Shaping a minibinder against an archaeal Toprim domain-containing protein

The target, a Toprim domain-containing protein from Archaea: MDPKETLETLNEIMDEMDKASRIMPIIVEGLKDRMALRSLGINGHIIVLNDGDTILGTCEKLAREWSAVIIFTDWDQKGGELAHALMDAMRSMEISYDSEYRANISALVKKDVKDVEGLPSLMRRMRMLSGGGRAVF

The starting binder, 67 residues long: SAEVEELIRDLIRIFLRNVARQQARDAEIGVGAPGALGPRHLARATRRFLPHLEPAVRDEIEAQRRR

Structure prediction before any mutation:
Amino acid sequence: MDPKETLETLNEIMDEMDKASRIMPIIVEGLKDRMALRSLGINGHIIVLNDGDTILGTCEKLAREWSAVIIFTDWDQKGGELAHALMDAMRSMEISYDSEYRANISALVKKDVKDVEGLPSLMRRMRMLSGGGRAVF
Amino acid sequence: SAEVEELIRDLIRIFLRNVARQQARDAEIGVGAPGALGPRHLARATRRFLPHLEPAVRDEIEAQRRR
Repeated sequence: MDPKETLETLNEIMDEMDKASRIMPIIVEGLKDRMALRSLGINGHIIVLNDGDTILGTCEKLAREWSAVIIFTDWDQKGGELAHALMDAMRSMEISYDSEYRANISALVKKDVKDVEGLPSLMRRMRMLSGGGRAVF
Repeated sequence: SAEVEELIRDLIRIFLRNVARQQARDAEIGVGAPGALGPRHLARATRRFLPHLEPAVRDEIEAQRRR
């Protein structure tokens, strides 16, 4: 896929994810992932998984406040296993989840980056390849 | 403003899509019927959606005043 077309698609997904994050939290693995999403313009709710909690315990806490969540763990093996475990737990607890933002971004970037933390550098590189001069977001 | 109205429209669209997605998943495992949004799914989701809608709108209004 053309880097310009890829970047345009990524920006469209990020814009919708920012809106969605105002009413449903984005679940990420670490603080650096949250910082990466903030740098890409995601200004809504982002929750970092706490390694002191079980998956079920995390989902129980989420269910008390939220009707839906966005699963946005890393695209490596661990992140995929976490996403699967979260989806299974949420299904059993009738918590709505969105896994499509993660899947759609993965399809565009997984050959280049394996974690959410790496997205800003990748997108900056794509912007430079697409015409430079407007490296500021 | 037009930007606030568009945000509200988008947030409601995203909310309804999530409700429909959950209803479809429940129907796949034999819980509830597929199709039009069920009143139970909508009522449950609305109770948790509404408290987040107002702050999101308020934040957008504040952001526009700073522009």

The site combined a helical stretch of the target (E16, K19, A20, R22, I23), the neighbouring M24, a segment from A63 to A68, and residues from R91 to Y101, including the strand S96, Y97, D98. The binder's first helix lay against the helical stretch and the strand, while its second reached I23, E94 and the segment around W66.

All structures and effects here came from computed predictions, not from measurement. Each variant was compared with its parent, the best design up to then, and substitutions always refer to the binder.

1. The first variant combined E5->M, L7->F and N18->Q. E5 had no stable contact, L7 grazed target K19, and N18 lay against target M24 and A68, with a backbone hydrogen bond to S96. Our model estimated that the set boosted binding, and it became the parent. F7 packed against K19, Q18 kept only M24, and M5 stayed clear. The larger ring may have covered the lysine's hydrocarbon stem better, though the substitutions were not separated.

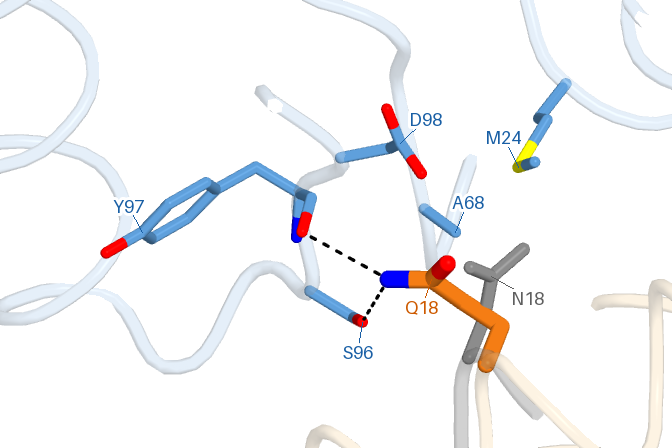
N18->Q near target M24, A68 and S96, with the old side chain gray, the new one orange and target residues blue. Each close-up shows one of several predicted models, with close polar atoms joined by dashes; the text goes by what most predictions agree on, which may be fewer bonds.

2. Next came D26->N and H52->R. D26 had no lasting contact, while H52 rested on target E65 and W66. The predicted verdict was greatly reduced binding. No reliable pose emerged, so contacts could not explain the loss or assign it to either substitution.

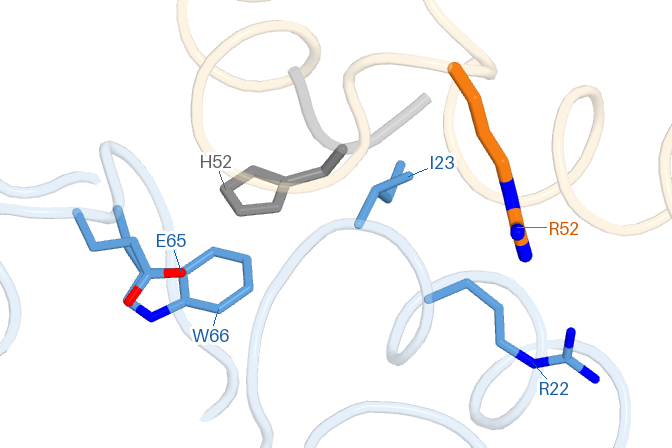
H52->R laid onto the parent's pose, near target I23, E65 and W66.

3. Consider R25->M with F49->I. R25 had packed against target Y97 and hydrogen-bonded to its backbone, and F49 had leaned on target I23. The pair was predicted to worsen binding. M25 lay against R91 instead, and I49 still reached I23, although binder I14 no longer did. Methionine cannot replace arginine's hydrogen bond, which plausibly contributed, as might the smaller side chain at 49.

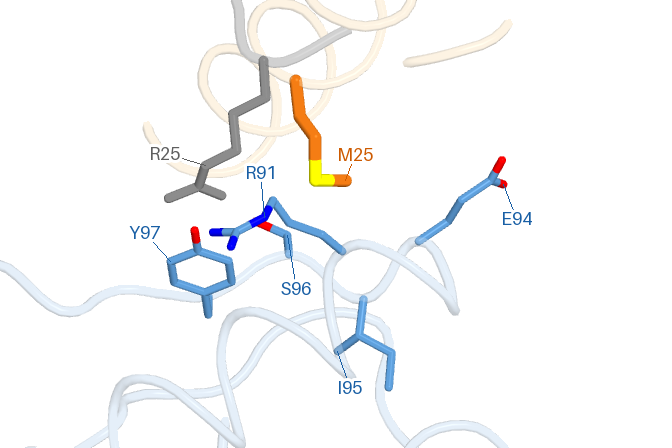
R25->M near target R91, S96 and Y97.

4. This variant carried R17->I, R25->K and F49->I. R17 had formed a salt bridge with target E16 and a hydrogen bond to Y101, R25 had held Y97, and F49 had touched I23. The modelled affinity came out far lower, with no trustworthy pose. Isoleucine cannot make R17's polar contacts, a possible cause, but three interface residues changed together.

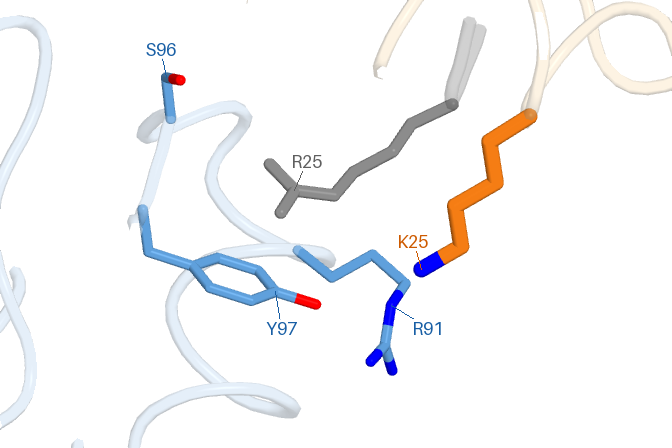
R25->K laid onto the parent's pose, near target R91, S96 and Y97.

5. Here the substitutions were R48->D, H52->R and E54->R. R48 had hydrogen-bonded to the target's A63 backbone and lain against W66 and S67, H52 had rested on E65 and W66, and E54 had no stable partner. The variant's predicted affinity was higher than the parent's, and it was carried forward. R52 packed against I23 and W66 and hydrogen-bonded to the E65 backbone, while D48 only brushed S67 and R54 stayed clear. Since H52->R also appeared in variant 2, context seemed to matter: perhaps removing R48, one turn away, relieved crowding and repulsion, or perhaps D26->N caused the earlier loss.

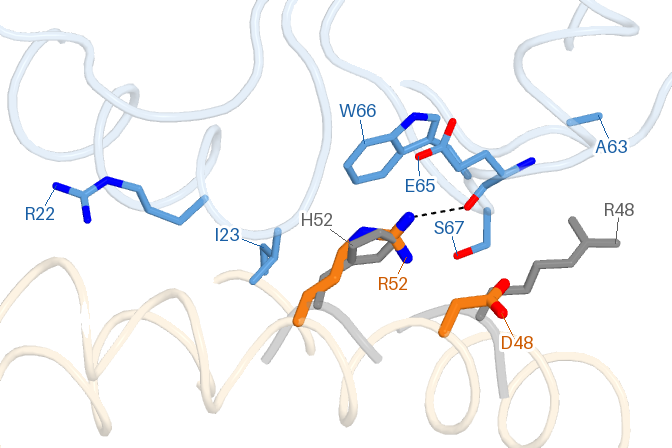
H52->R and R48->D near target I23, E65, W66 and S67.

6. F15->L, R21->H and I29->E came next. F15 and I29 had grazed target I23 and R91, respectively, while R21 had a salt bridge with target D98 and lay against E100. Our model estimated that these diminished binding. H21 scarcely reached either acid, L15 lost contact, and binder Q18 lost its hydrogen bonds to S96 and Y97. A new salt bridge from E29 to R91 apparently could not offset the looser hold on the strand.

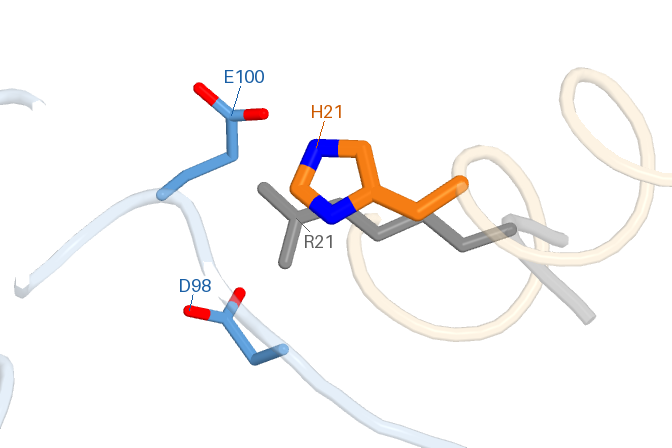
R21->H near target D98 and E100.

7. The seventh variant combined D10->E, I14->L and F49->S. D10 had paired with target K19, I14 had nestled against E16, K19 and A20, and F49 had covered I23. The computed verdict was much weaker binding, and no dependable pose was found. Serine would give up most of the nonpolar surface at 49, although the two conservative substitutions could also have disturbed the fit.

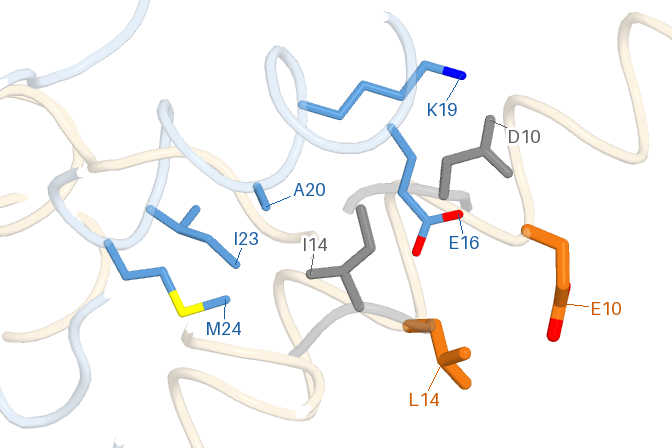
I14->L and D10->E laid onto the parent's pose, near target E16, K19 and A20.

8. Consider D10->S, Q18->L and F49->M. D10 had the salt bridge to target K19, Q18 touched M24 and hydrogen-bonded to S96 and the Y97 backbone, and F49 lay on I23. Together they were predicted to worsen binding greatly. S10 and M49 still touched their partners, and L18 touched M24 and D98, but the salt bridge and both hydrogen bonds vanished. Packing alone was probably a poor replacement for those polar links.

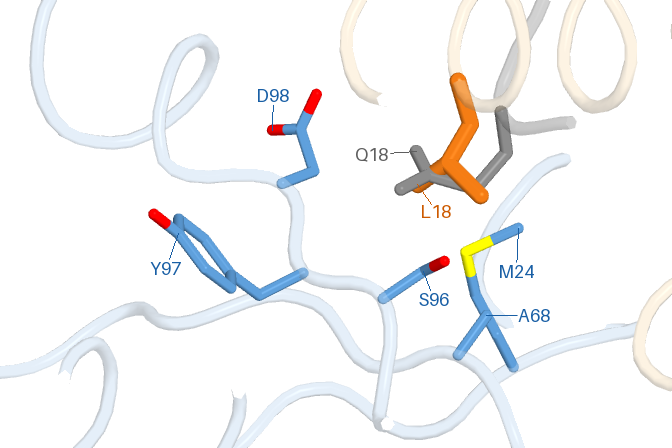
Q18->L near target M24, S96, Y97 and D98.

9. R21->Q was paired with P51->R. R21 had engaged target D98 and E100, whereas P51 had no stable contact. The pair seemed to leave predicted affinity higher, and this became the parent. Q21 hydrogen-bonded to D98, R51 brushed target E65, and binder L11 and Q18 regained I23 and A68, respectively. A salt bridge at 21 thus appeared dispensable. Removing proline may also have steadied the second helix.

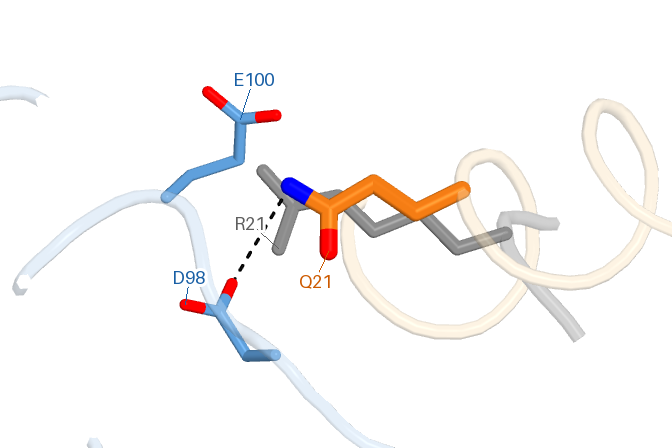
R21->Q near target D98 and E100.

10. This variant introduced F15->Y, Q21->M and R25->K. F15 had grazed target I23, Q21 had bonded to D98, and R25 had held Y97. Its modelled affinity was about the same as the parent's, so the parent stayed. Y15 and K25 reproduced the old contacts, while M21 lay against E100. Binder R17 switched from E16 to D98, and Q18 also bonded to D98, possibly compensating for the lost glutamine.

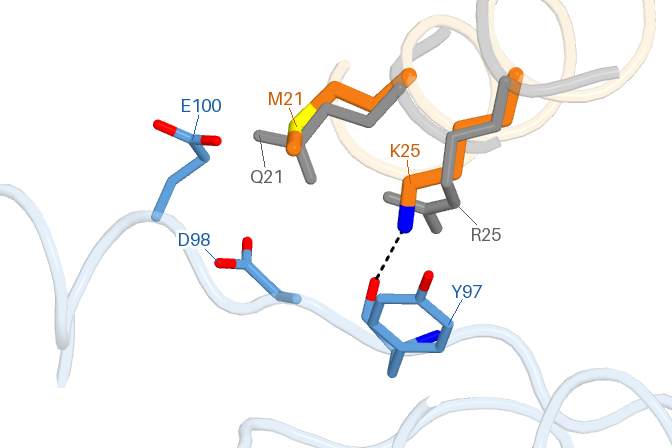
Q21->M and R25->K near target Y97, D98 and E100.

11. I8->T and Q64->V altered two residues without lasting target contacts. Our model estimated that they did not appreciably change binding. Neither new side chain engaged the target, which probably explained the indifference, although binder H41 lost a hydrogen bond to the target's S67 backbone.

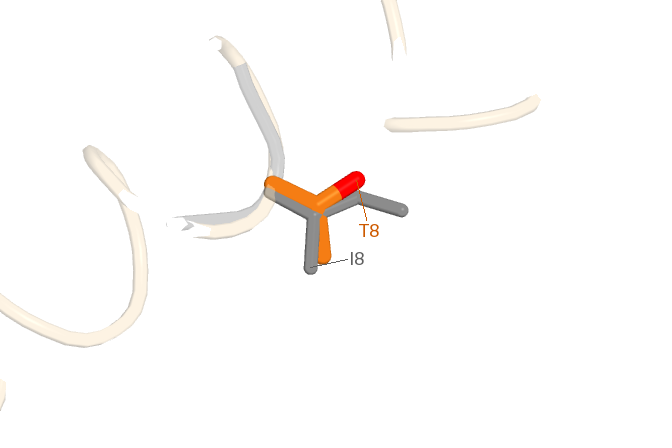
I8->T, with no target residue close enough to be drawn.

12. E6->R and T46->V likewise replaced residues with no stable target partner. The predicted verdict was essentially unchanged binding. Both remained off the interface, where even a charge reversal seemed tolerated. Binder Q21 lost its bond to target D98 without evident cost.

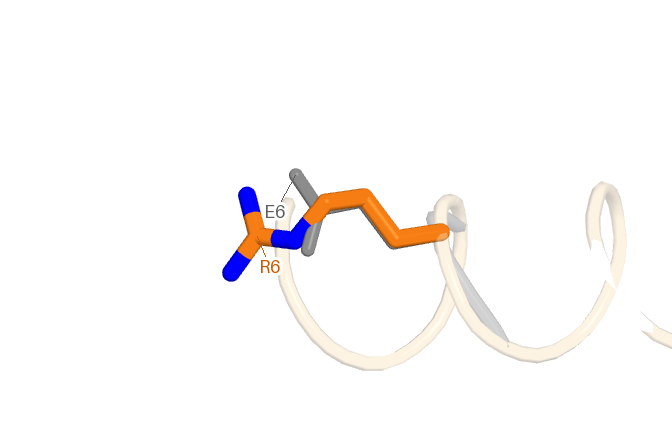
E6->R, which has no target residue near enough to show.

13. Consider L11->F and Q18->F. L11 had packed against target K19 and I23, and Q18 against M24 and A68 while hydrogen-bonding to S96. These were expected to worsen binding. F18 spread across M24, A68 and the strand but lacked the hydrogen bond. F11 traded I23 for R22, and binder F7 lost both K19 and R22. The added bulk may have displaced useful contacts.

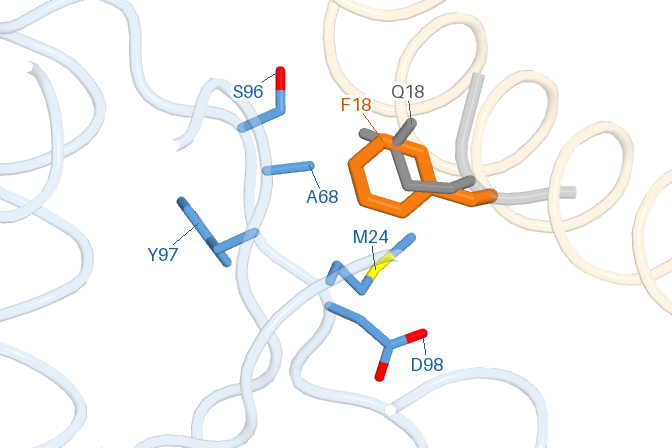
Q18->F near target M24, A68, S96, Y97 and D98.

14. Next were L11->V, Q18->L and A56->V. L11 had touched target K19 and I23, Q18 had touched M24 and A68 and bonded to S96, and A56 had grazed R22. It seemed that the set left computed affinity lower. V11 kept only I23, V56 packed against R22, and L18 touched M24, S96 and D98 without hydrogen bonding. As in variants 8 and 13, the loss accompanied a nonpolar residue at 18, suggesting that its amide mattered.

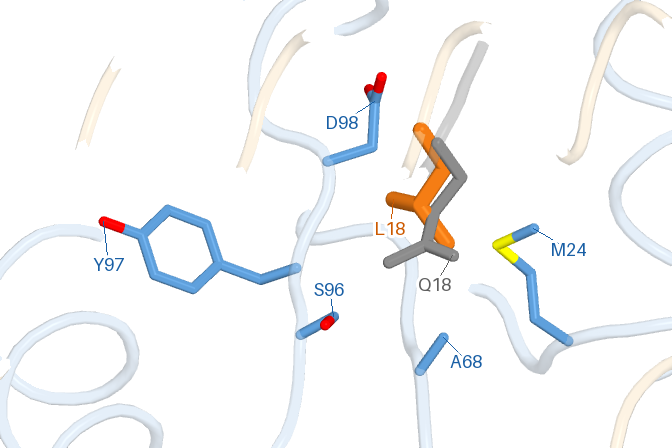
Q18->L beside target M24, A68, S96 and D98.

15. F7->L, R13->Y and L37->I were tried together. F7 had covered target K19 and R22, R13 had a salt bridge with E16, and L37, in the binder's loop, had rested on E94. The variant's predicted affinity was lower than the parent's. L7 and I37 merely brushed K19 and S96, respectively, and Y13 lost contact. Each surrendered an interaction, so the cost may have been shared.

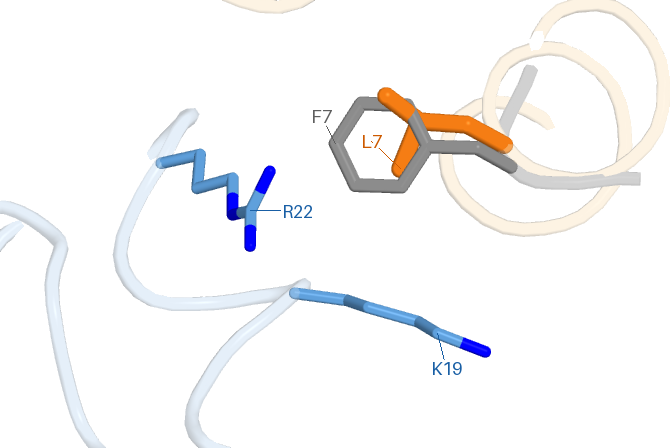
F7->L near target K19 and R22.

16. This variant carried I29->R, D48->N and R52->H. I29 had no stable contact, D48 had hydrogen-bonded to target S67, and R52 had packed against I23 and W66 while holding E65 by a salt bridge and a hydrogen bond to its backbone. Our model estimated that binding was about unchanged, and the parent was retained. H52 only rested on E65 and W66, and R29 approached the like-charged R91. However, N48 added hydrogen bonds to the E65 and S67 backbones, perhaps balancing those drawbacks.

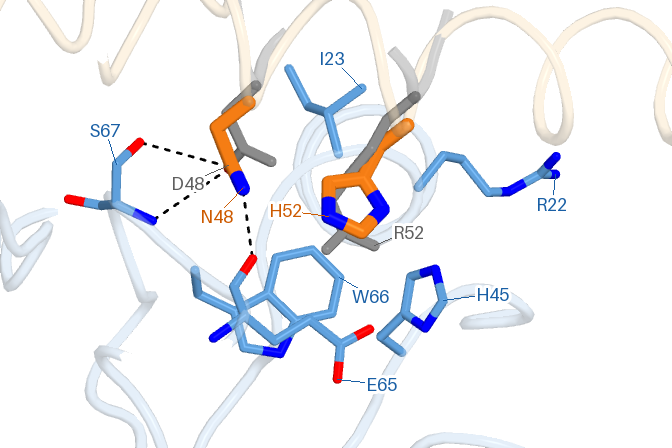
R52->H and D48->N near target I23, E65, W66 and S67.

The best design was variant 9, which carried E5->M, L7->F, N18->Q, R21->Q, R48->D, P51->R, H52->R and E54->R. It was predicted to bind far better than the start, with a confidently modelled interface.

Its sequence: SAEVMEFIRDLIRIFLRQVAQQQARDAEIGVGAPGALGPRHLARATRDFLRRLRPAVRDEIEAQRRR

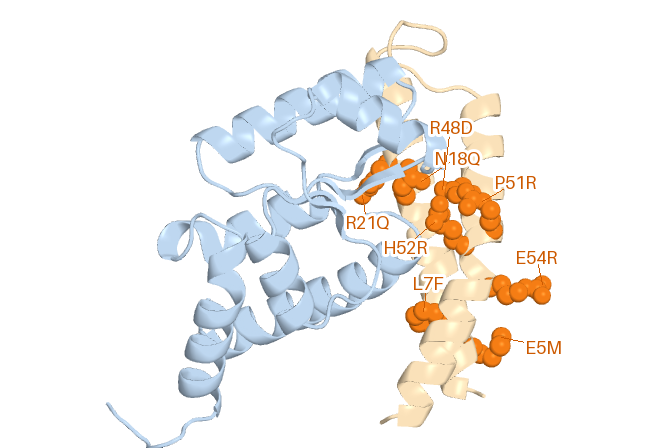
The final complex, with the target pale blue, the binder pale orange and side chains that differ from the start as orange spheres.

Substitutions were always tested in groups, so preferences at single positions remain inferences. Along the target's helical stretch, the predictions favored nonpolar packing from binder F7, L11, I14 and F49 against K19, A20, R22 and I23. Complementary charges flanked it: binder D10 for K19, R13 and R17 for E16, and E60 for R22.

At the target's strand, they favored hydrogen bonding, with glutamine at binder positions 18 and 22 facing S96 and arginine or lysine at 25 reaching the Y97 backbone. Position 21 did well with glutamine and tolerated methionine. Around target E65, W66 and S67, they favored binder D48 with R52, or N48 with H52, while H41 and R44 bonded to the target's backbone and L37 rested on E94.

The predictions argued against nonpolar residues at binder position 18, replacing F49 or L11, giving up the charges at 10, 13 or 17, and possibly placing arginines at both 48 and 52. Substitutions at 6, 8, 46 and 64, away from the interface, offered no predicted gain.